The target was the abasic site processing protein from unclassified Armatimonadota.

Target sequence: MCARFTQFGIRQIQENFGLTAPLPDLTPLYNIAPNAAVPVVVRTAEQGRHLRLMRWGLVPPWQDDHTTGVRMINARSETVAEKPSFRTAYKRRRCLVPTDGFFEWTGEKGDKQPWFIRSRKYAAFAGIWEIWERAEGYLETFSILTTAANGVVGQLHDRMPVWIFERDFGAWLGPGEANPALLAPAPDELTECWPVTRAMGNPRFQDPSAVVPIEVPGTLF

Starting minibinder sequence: MTAERATDLVLAIIRELLATSPGEPGDPEARLDIIVDGLGTSDVLPLVVEKLSPPDDDPRARVAERRNGDEVLVVEGTLSELAAALRAFFARQ

Modelled complex:
């Protein structure tokens, strides 16, 4: 399951989504954790493709004003169209989450090694979002769709985020039913990963070294 | 949010998971990752909820705190056992 990711390629956000307005000043982020406010790409008839700032952790619209404290950070693509918490957002409120890669851990319990995983070809996560609105507050939240891991990610974990490639951004953000083929795991040949410093385990660690390859003792590397 | 409220919300999610997940323990559909926010700390609690195979008519589940790829057990058992343990766990946060 994806619980940490990055968004540091600010130029790629400007260039790769066809945004209708100039990019705001964005801070490169090297270690995004759940509940973070994250710029995501949506499309509306009025504004075209544009950035909105949303909290990572979807609140279903039926959840009352005392229940926004429990939120869903992932939605399984295999059931997203049917689950009560997700099906309306899947139909009506899809988004793209700009990203430069994500983290997963492998190895012995209590001593796991983090890995950075990225796409060789620019891609964004498939997301769904919701509006929670009451007299006392307003919140836009999102969840990242997941799928079965491909052969590369599968060496680390059994799930991966759904990557949408640039060619398919319009099909994902567009009106109407989503093409289920877009939810398949990314190809192995487009996926790469490497071990990174254990320091990034602390979500306050935001140094660019979070994504830099390290040597791991005992590897034949 | 109070410990009682957080417990009720997490139990509602567990009931939905138990009702809607057809598979054996370890089935990807038998697990859900959530966060709990607003318990009086600035930090969120990342939790994983997992269906356990019921031995008969007594459905069981597991709740753990997620820490950097690790899962630190909070409680596993029947819904009644989960309710008691979750109330105590959330009250300590």
């Amino acid at each position: 399951m994806c619980a940490r990711f990055t968004q540091f390629g600010i130029r790629q956000i400007q260039e790769n989504f066809g945004l209708t307005a100039p990019l705001p000043d964005l801070t490169p982020l090297y270690n995004i954790a759940p509940n973070a406010a994250v710029p995501v790409v949506v499309r509306t008839a009025e504004q075209g493709r544009h950035l909105r700032l949303m909290r990572w952790g979807l609140v279903p619209p039926w959840q009352d004003d005392h229940t926004t404290g429990v939120r869903m950070i992932n939605a399984r693509s295999e059931t997203v169209a049917e689950k009560p918490s997700f099906r309306t957002a899947y139909k009506r409120r899809r988004c793209l989450v700009p990203t430069d890669g994500f983290f997963e851990w492998t190895g012995e319990k209590g001593d796991k090694q983090p890995w950075f995983i990225r796409s060789r070809k620019y891609a964004a996560f498939a997301g769904i979002w919701e509006i929670w609105e009451r007299a006392e507050g307003y919140l836009e939240t999102f969840s990242i769709l997941t799928t079965a891991a491909n052969g590369v990610v599968g060496q680390l974990h059994d799930r991966m985020p759904v990557w949408i490639f640039e060619r398919d951004f319009g099909a994902w953000l567009g009106p109407g039913e989503a093409n289920p083929a877009l939810l398949a795991p990314a190809p192995d040949e487009l996926t790469e990963c490497w071990p990174v410093t254990r320091a990034m385990g602390n979500p306050r660690f935001q140094d660019p070294s979070a994504v830099v390859p390290i040597e791991v003792p005992g590897t034949l590397f | 949010m109070t410990a009682e409220r957080a417990t009720d919300l997490v139990l509602a999610i567990i009931r939905e998971l138990l009702a809607t997940s057809p598979g054996e323990p370890g089935d990807p559909e038998a697990r859900l990752d959530i966060i709990v926010d607003g318990l009086g700390t600035s930090d969120v609690l990342p939790l994983v909820v997992e269906k356990l195979s019921p031995p008969d008519d007594d459905p069981r589940a597991r709740v753990a705190e997620r820490r950097n790829g690790d899962e630190v057990l909070v409680v596993e058992g029947t819904l009644s056992e989960l309710a008691a343990a979750l109330r105590a766990f959330f009250a300590r946060q």

All structures and binding effects described here were predicted computationally, and none was measured.

The first candidate changed the binder from D to N at position 33 and D to V at position 37, and was predicted to be a much weaker binder than the starting design, which remained the reference. Binder D33 had rested against target M1, while D37 had formed hydrogen bonds with target N35 and G69 and a salt bridge with target R71. The candidate could not be placed reliably, and neither substitution could be blamed alone.

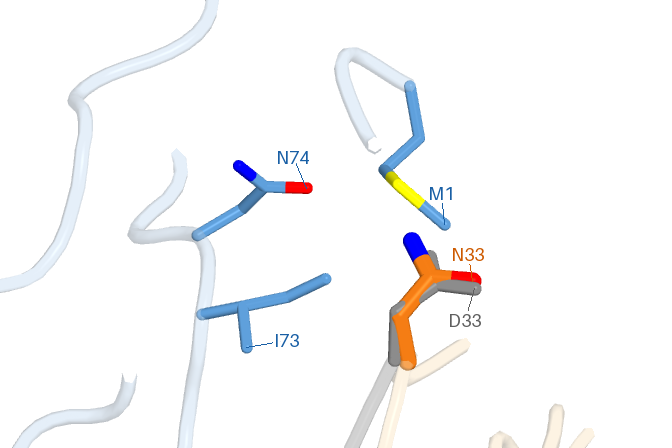
D to N at position 33, overlaid on the earlier pose, with the old side chain gray, the new one orange and target M1, I73 and N74 blue. Here and below, any dashes link polar atoms that lie close in one sampled model; the description keeps to bonds found in a majority of the models.

D to Y at position 70 was predicted to be strongly deleterious. The aspartate had lain against target K109 and hydrogen-bonded to the backbone of target G110. No dependable binding mode emerged with tyrosine, suggesting that this lysine-bearing loop suited a small acid better than a bulky ring.

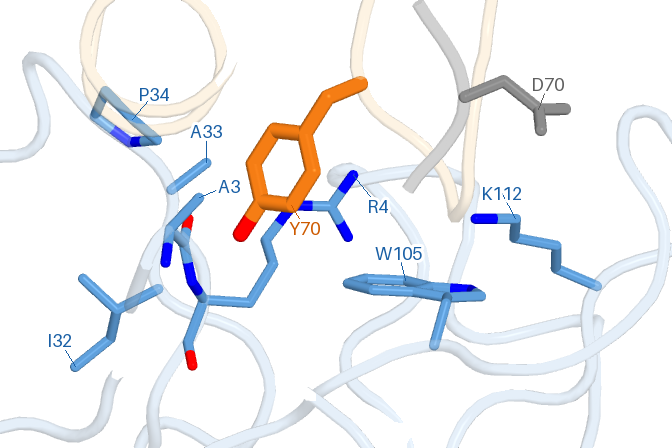
D to Y at position 70, overlaid on the earlier pose, near target R4, W105 and K112.

I to V at position 13 was expected to enhance affinity and became the reference. In the binder's first helix, isoleucine had contacted target V70, whereas valine met target W62 and M72. Removing a methyl group may have let the helix settle better against this hydrophobic patch.

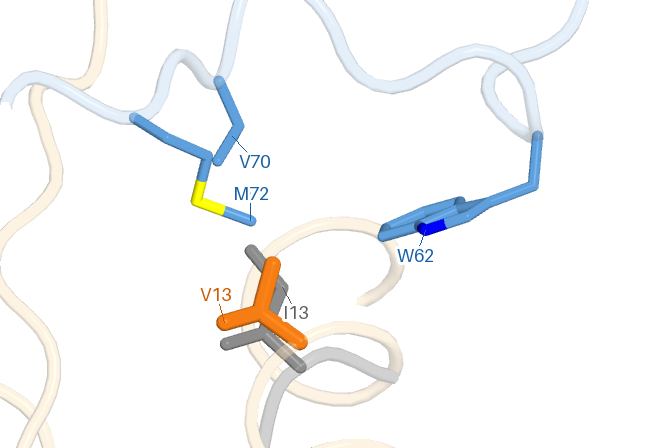
I to V at position 13, with target W62, V70 and M72.

The next candidate combined A to V at position 12, E to Y at position 16 and I to S at position 35. It was expected to be a far weaker binder, and its placement was uncertain. Binder A12 had touched target W62, E16 had hydrogen-bonded to target S85, and I35 had nestled among target P34, N35, R71 and I73. Crowding along the helix or loss of these interactions could each have contributed.

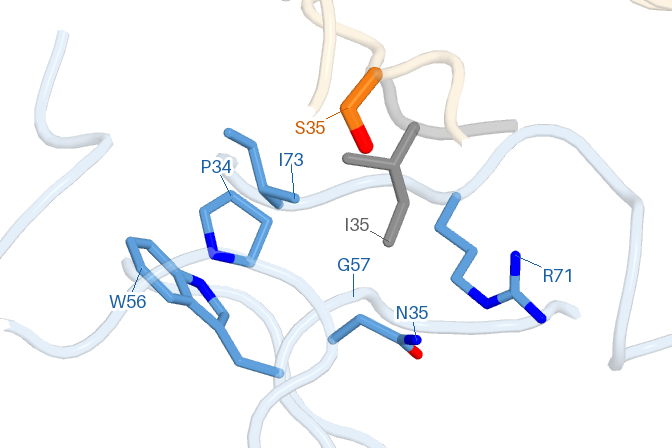
I to S at position 35, with target P34, N35, R71 and I73.

Together, L to Q at position 17 and E to A at position 29 were predicted to be beneficial, and both were retained. Leucine had only grazed target K83, whereas glutamine hydrogen-bonded to target S85, plausibly a better match for this polar surface. Alanine largely gave up the glutamate's loop contact with target T79, and binder D33 gained a salt bridge with target R76. The individual contributions remained unresolved.

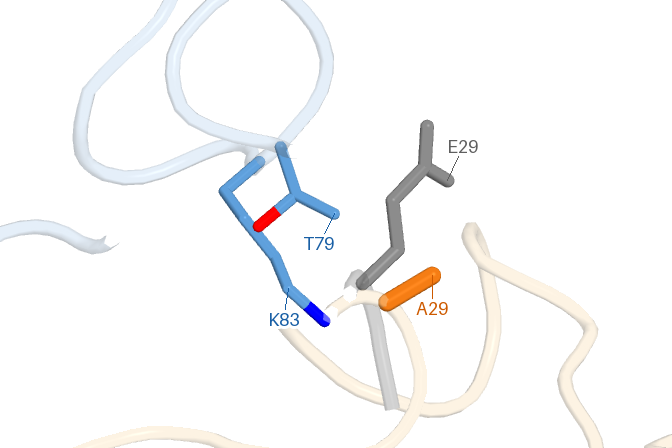
E to A at position 29, with the old binder overlaid on the new pose, beside target T79 and K83.

A candidate carrying D to V at position 37, V to P at position 44 and K to A at position 51 was expected to be a stronger binder and became the reference. Binder V37 kept the loop's backbone hydrogen bond to target G69 and leaned against target R71 in place of the salt bridge. Contact at position 44 moved from target P34 to N35, while position 51 had no persistent contact before or after. Valine at 37, also present in the first candidate, was thus acceptable in this context.

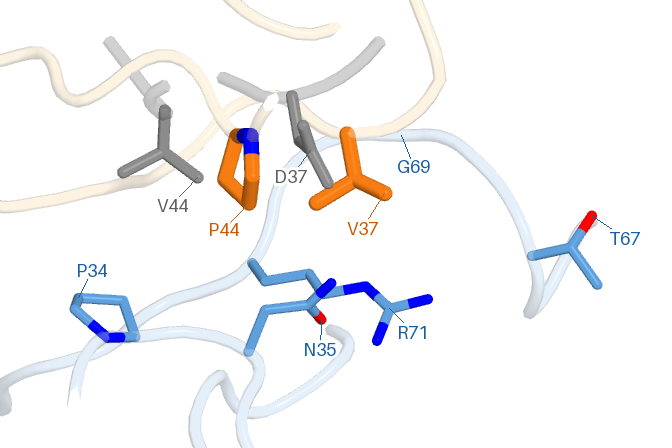
D to V at position 37 and V to P at position 44, with target P34, N35, G69 and R71.

I to V at position 34 with I to L at position 35 was expected to reduce affinity. Both strand residues kept most of their partners, but L35 no longer reached target N35, and binder Q17 and T20 lost contacts with target K83. Small changes in strand shape may have shifted the neighboring helix.

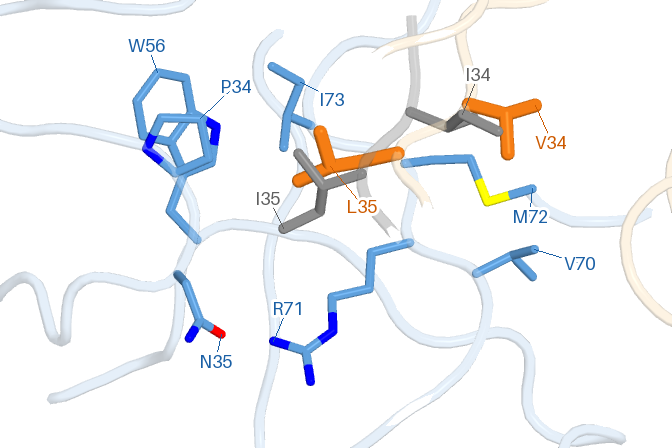
I to V at position 34 and I to L at position 35, with target P34, N35, V70, R71 and I73.

E to M at position 16 was predicted to be deleterious. The glutamate had hydrogen-bonded from the helix to both the side chain and backbone of target S85. Methionine lay against target W62 and P84 without those bonds, and new ones from binder Q17 to target S85 apparently did not compensate.

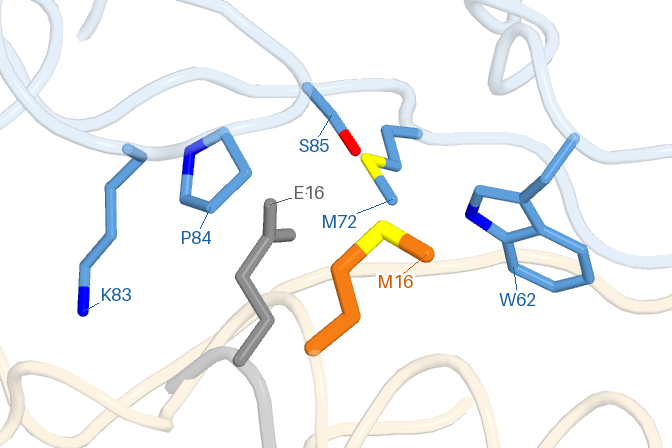
E to M at position 16, with target W62, P84 and S85.

Combining R to W at position 31, I to Y at position 34 and V to S at position 36 was expected to reduce affinity sharply. Position 31 lost its backbone hydrogen bond to target R76, while Y34 and S36 paired with the backbones of target I73 and R71, respectively. Binder L32 left target M72 and F86, suggesting that the strand had slipped in register at the expense of hydrophobic packing.

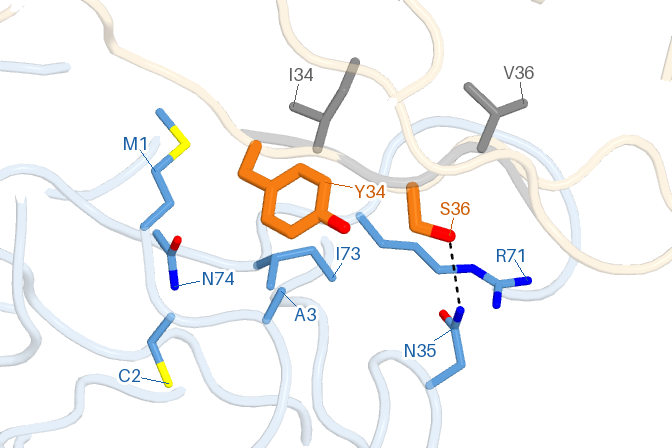
I to Y at position 34 and V to S at position 36, with target M1, N35, R71 and I73.

With A to M at position 29 and V to T at position 36, the design was expected to be a much weaker binder. Both positions had made only glancing contact. Now M29 reached target E78 and T36 hydrogen-bonded to the backbone of target R71, but binder R5 lost its salt bridge with target D64. As with serine, a hydroxyl at 36 may have encouraged a different strand pairing.

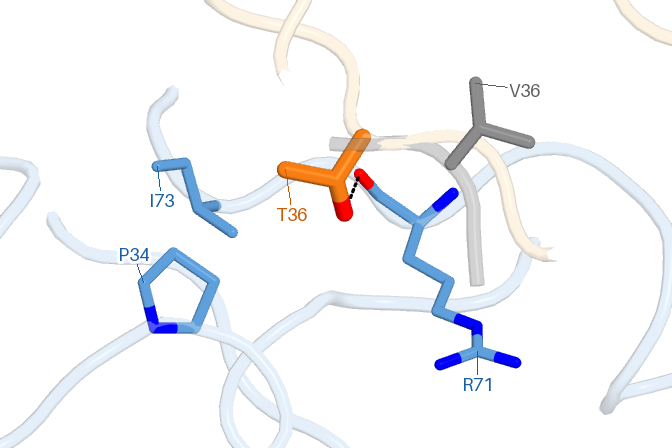
V to T at position 36, with the old binder overlaid on the new pose, beside target P34, R71 and I73.

P to A at position 28 was predicted to be neutral, leaving the reference unchanged. This loop residue exchanged a backbone hydrogen bond to target R76 for contact with target E78. Binder E16 lost its bonds to target S85 as binder Q17 bonded there, so gains and losses may have balanced.

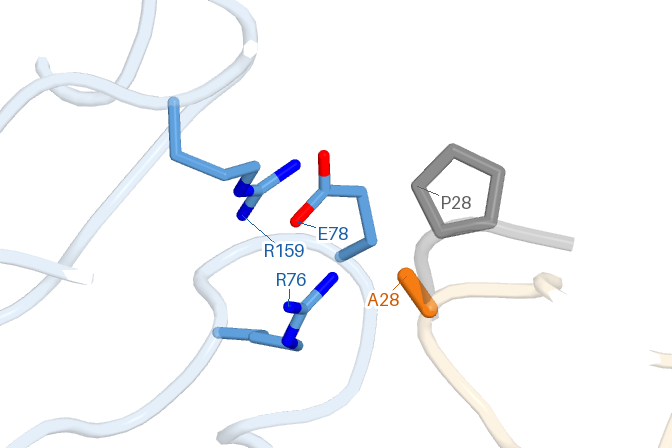
P to A at position 28, with target R76, E78 and R159.

The pairing of R to Q at position 5 and Q to R at position 17 was predicted to be strongly deleterious. The first removed the helix's salt bridge with target D64, and the second replaced a hydrogen bond to target K83 with a nearby positive charge. Either electrostatic change could have been responsible.

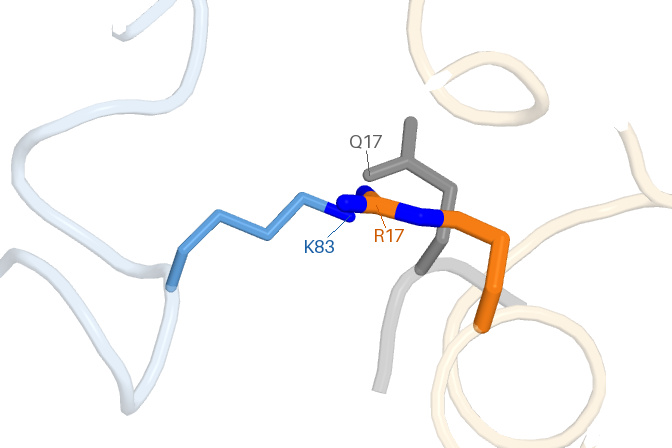
Q to R at position 17, with target K83.

P to R at position 28 together with V to W at position 37 was expected to reduce affinity. Position 28 lost its hydrogen bond to target R76, although that loss had been tolerated with alanine. Tryptophan kept the bond to target G69 but traded target R71 for N35 and T67. Its bulk may have displaced the binder, whose L32 and R66 lost contacts with target F86 and H157, respectively.

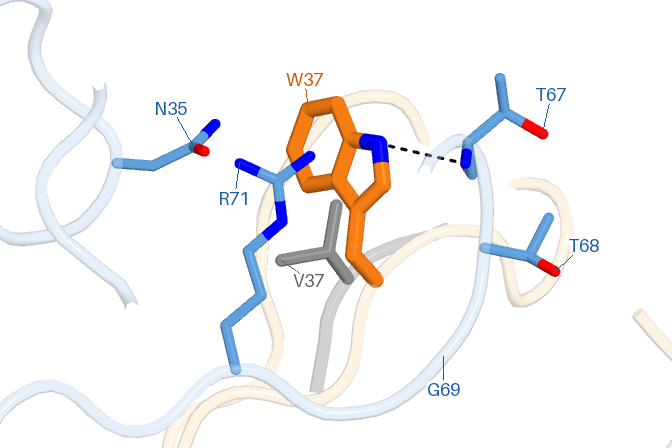
V to W at position 37, with target N35, T67, G69 and R71.

For G to H at position 38, a large reduction in affinity was expected. The loop glycine had merely brushed target T68. Histidine hydrogen-bonded to target R71, but binder R5 and Q17 lost their bonds to target D64 and K83, perhaps because accommodating a side chain here repositioned the helix.

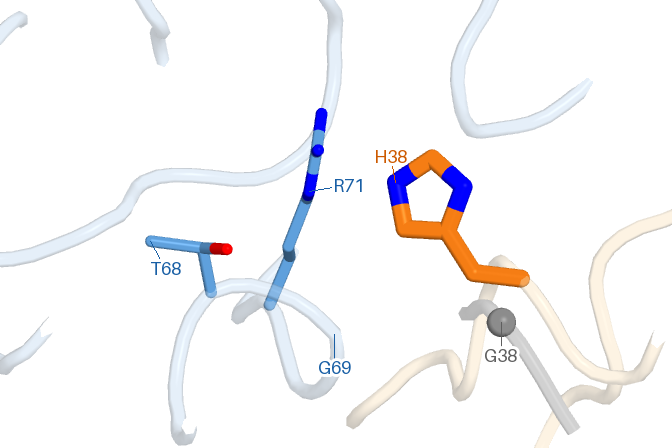
G to H at position 38, with target T68, G69 and R71.

Another candidate joined R to S at position 5, P to M at position 28 and N to Y at position 68, and was expected to be a far weaker binder. The salt bridge from position 5 to target D64 and the hydrogen bond from position 28 to target R76 disappeared. Binder N68 had hydrogen-bonded to target R4 and G201, whereas tyrosine simply lay along target G201, N202 and P203. Lost polar interactions were a plausible cause, though no substitution was isolated.

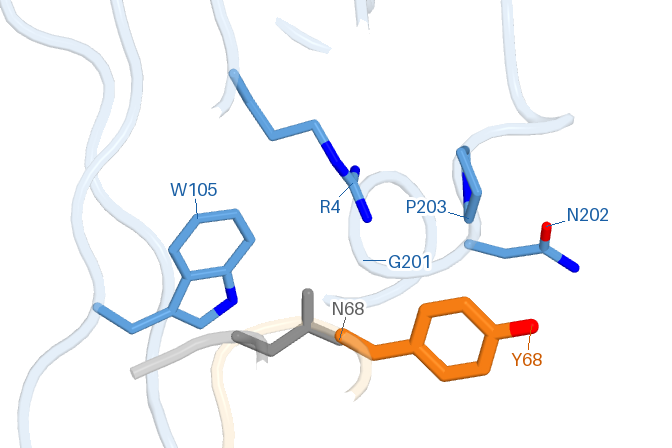
N to Y at position 68, with target R4, W105, G201, N202 and P203.

The best design carried V13, Q17, A29, V37, P44 and A51. It was expected to be a much stronger binder than the starting design, and its interface was predicted with confidence.

Final sequence: MTAERATDLVLAVIREQLATSPGEPGDPAARLDIIVVGLGTSDPLPLVVEALSPPDDDPRARVAERRNGDEVLVVEGTLSELAAALRAFFARQ

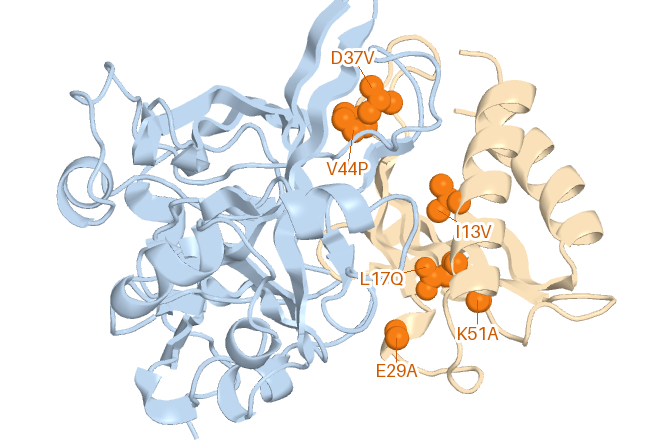
The final complex, with the target pale blue, the binder pale orange and side chains differing from the start as orange spheres.

Overall, the predictions favored a compact hydrophobic center, with binder V13 against target W62, V70 and M72, binder L32 against target M72 and F86, and binder I35 paired with the backbone of target R71. Around it they favored polar partners: binder E16 for target S85, and binder D70 for the target loop from K109 to K112. Combined substitutions suggested, less directly, a positive R5 for target D64, a neutral Q17 for target K83, and the small amide of N68 for target R4 and G201.

Methionine at binder position 16, histidine at 38 and tyrosine at 70 were individually disfavored. Hydroxyls at 36, tryptophan at 37, arginine at 17 and replacements of I35 were disfavored in combinations. New hydrogen bonds along the central strand and its adjoining loop brought no predicted benefit when established contacts elsewhere were lost.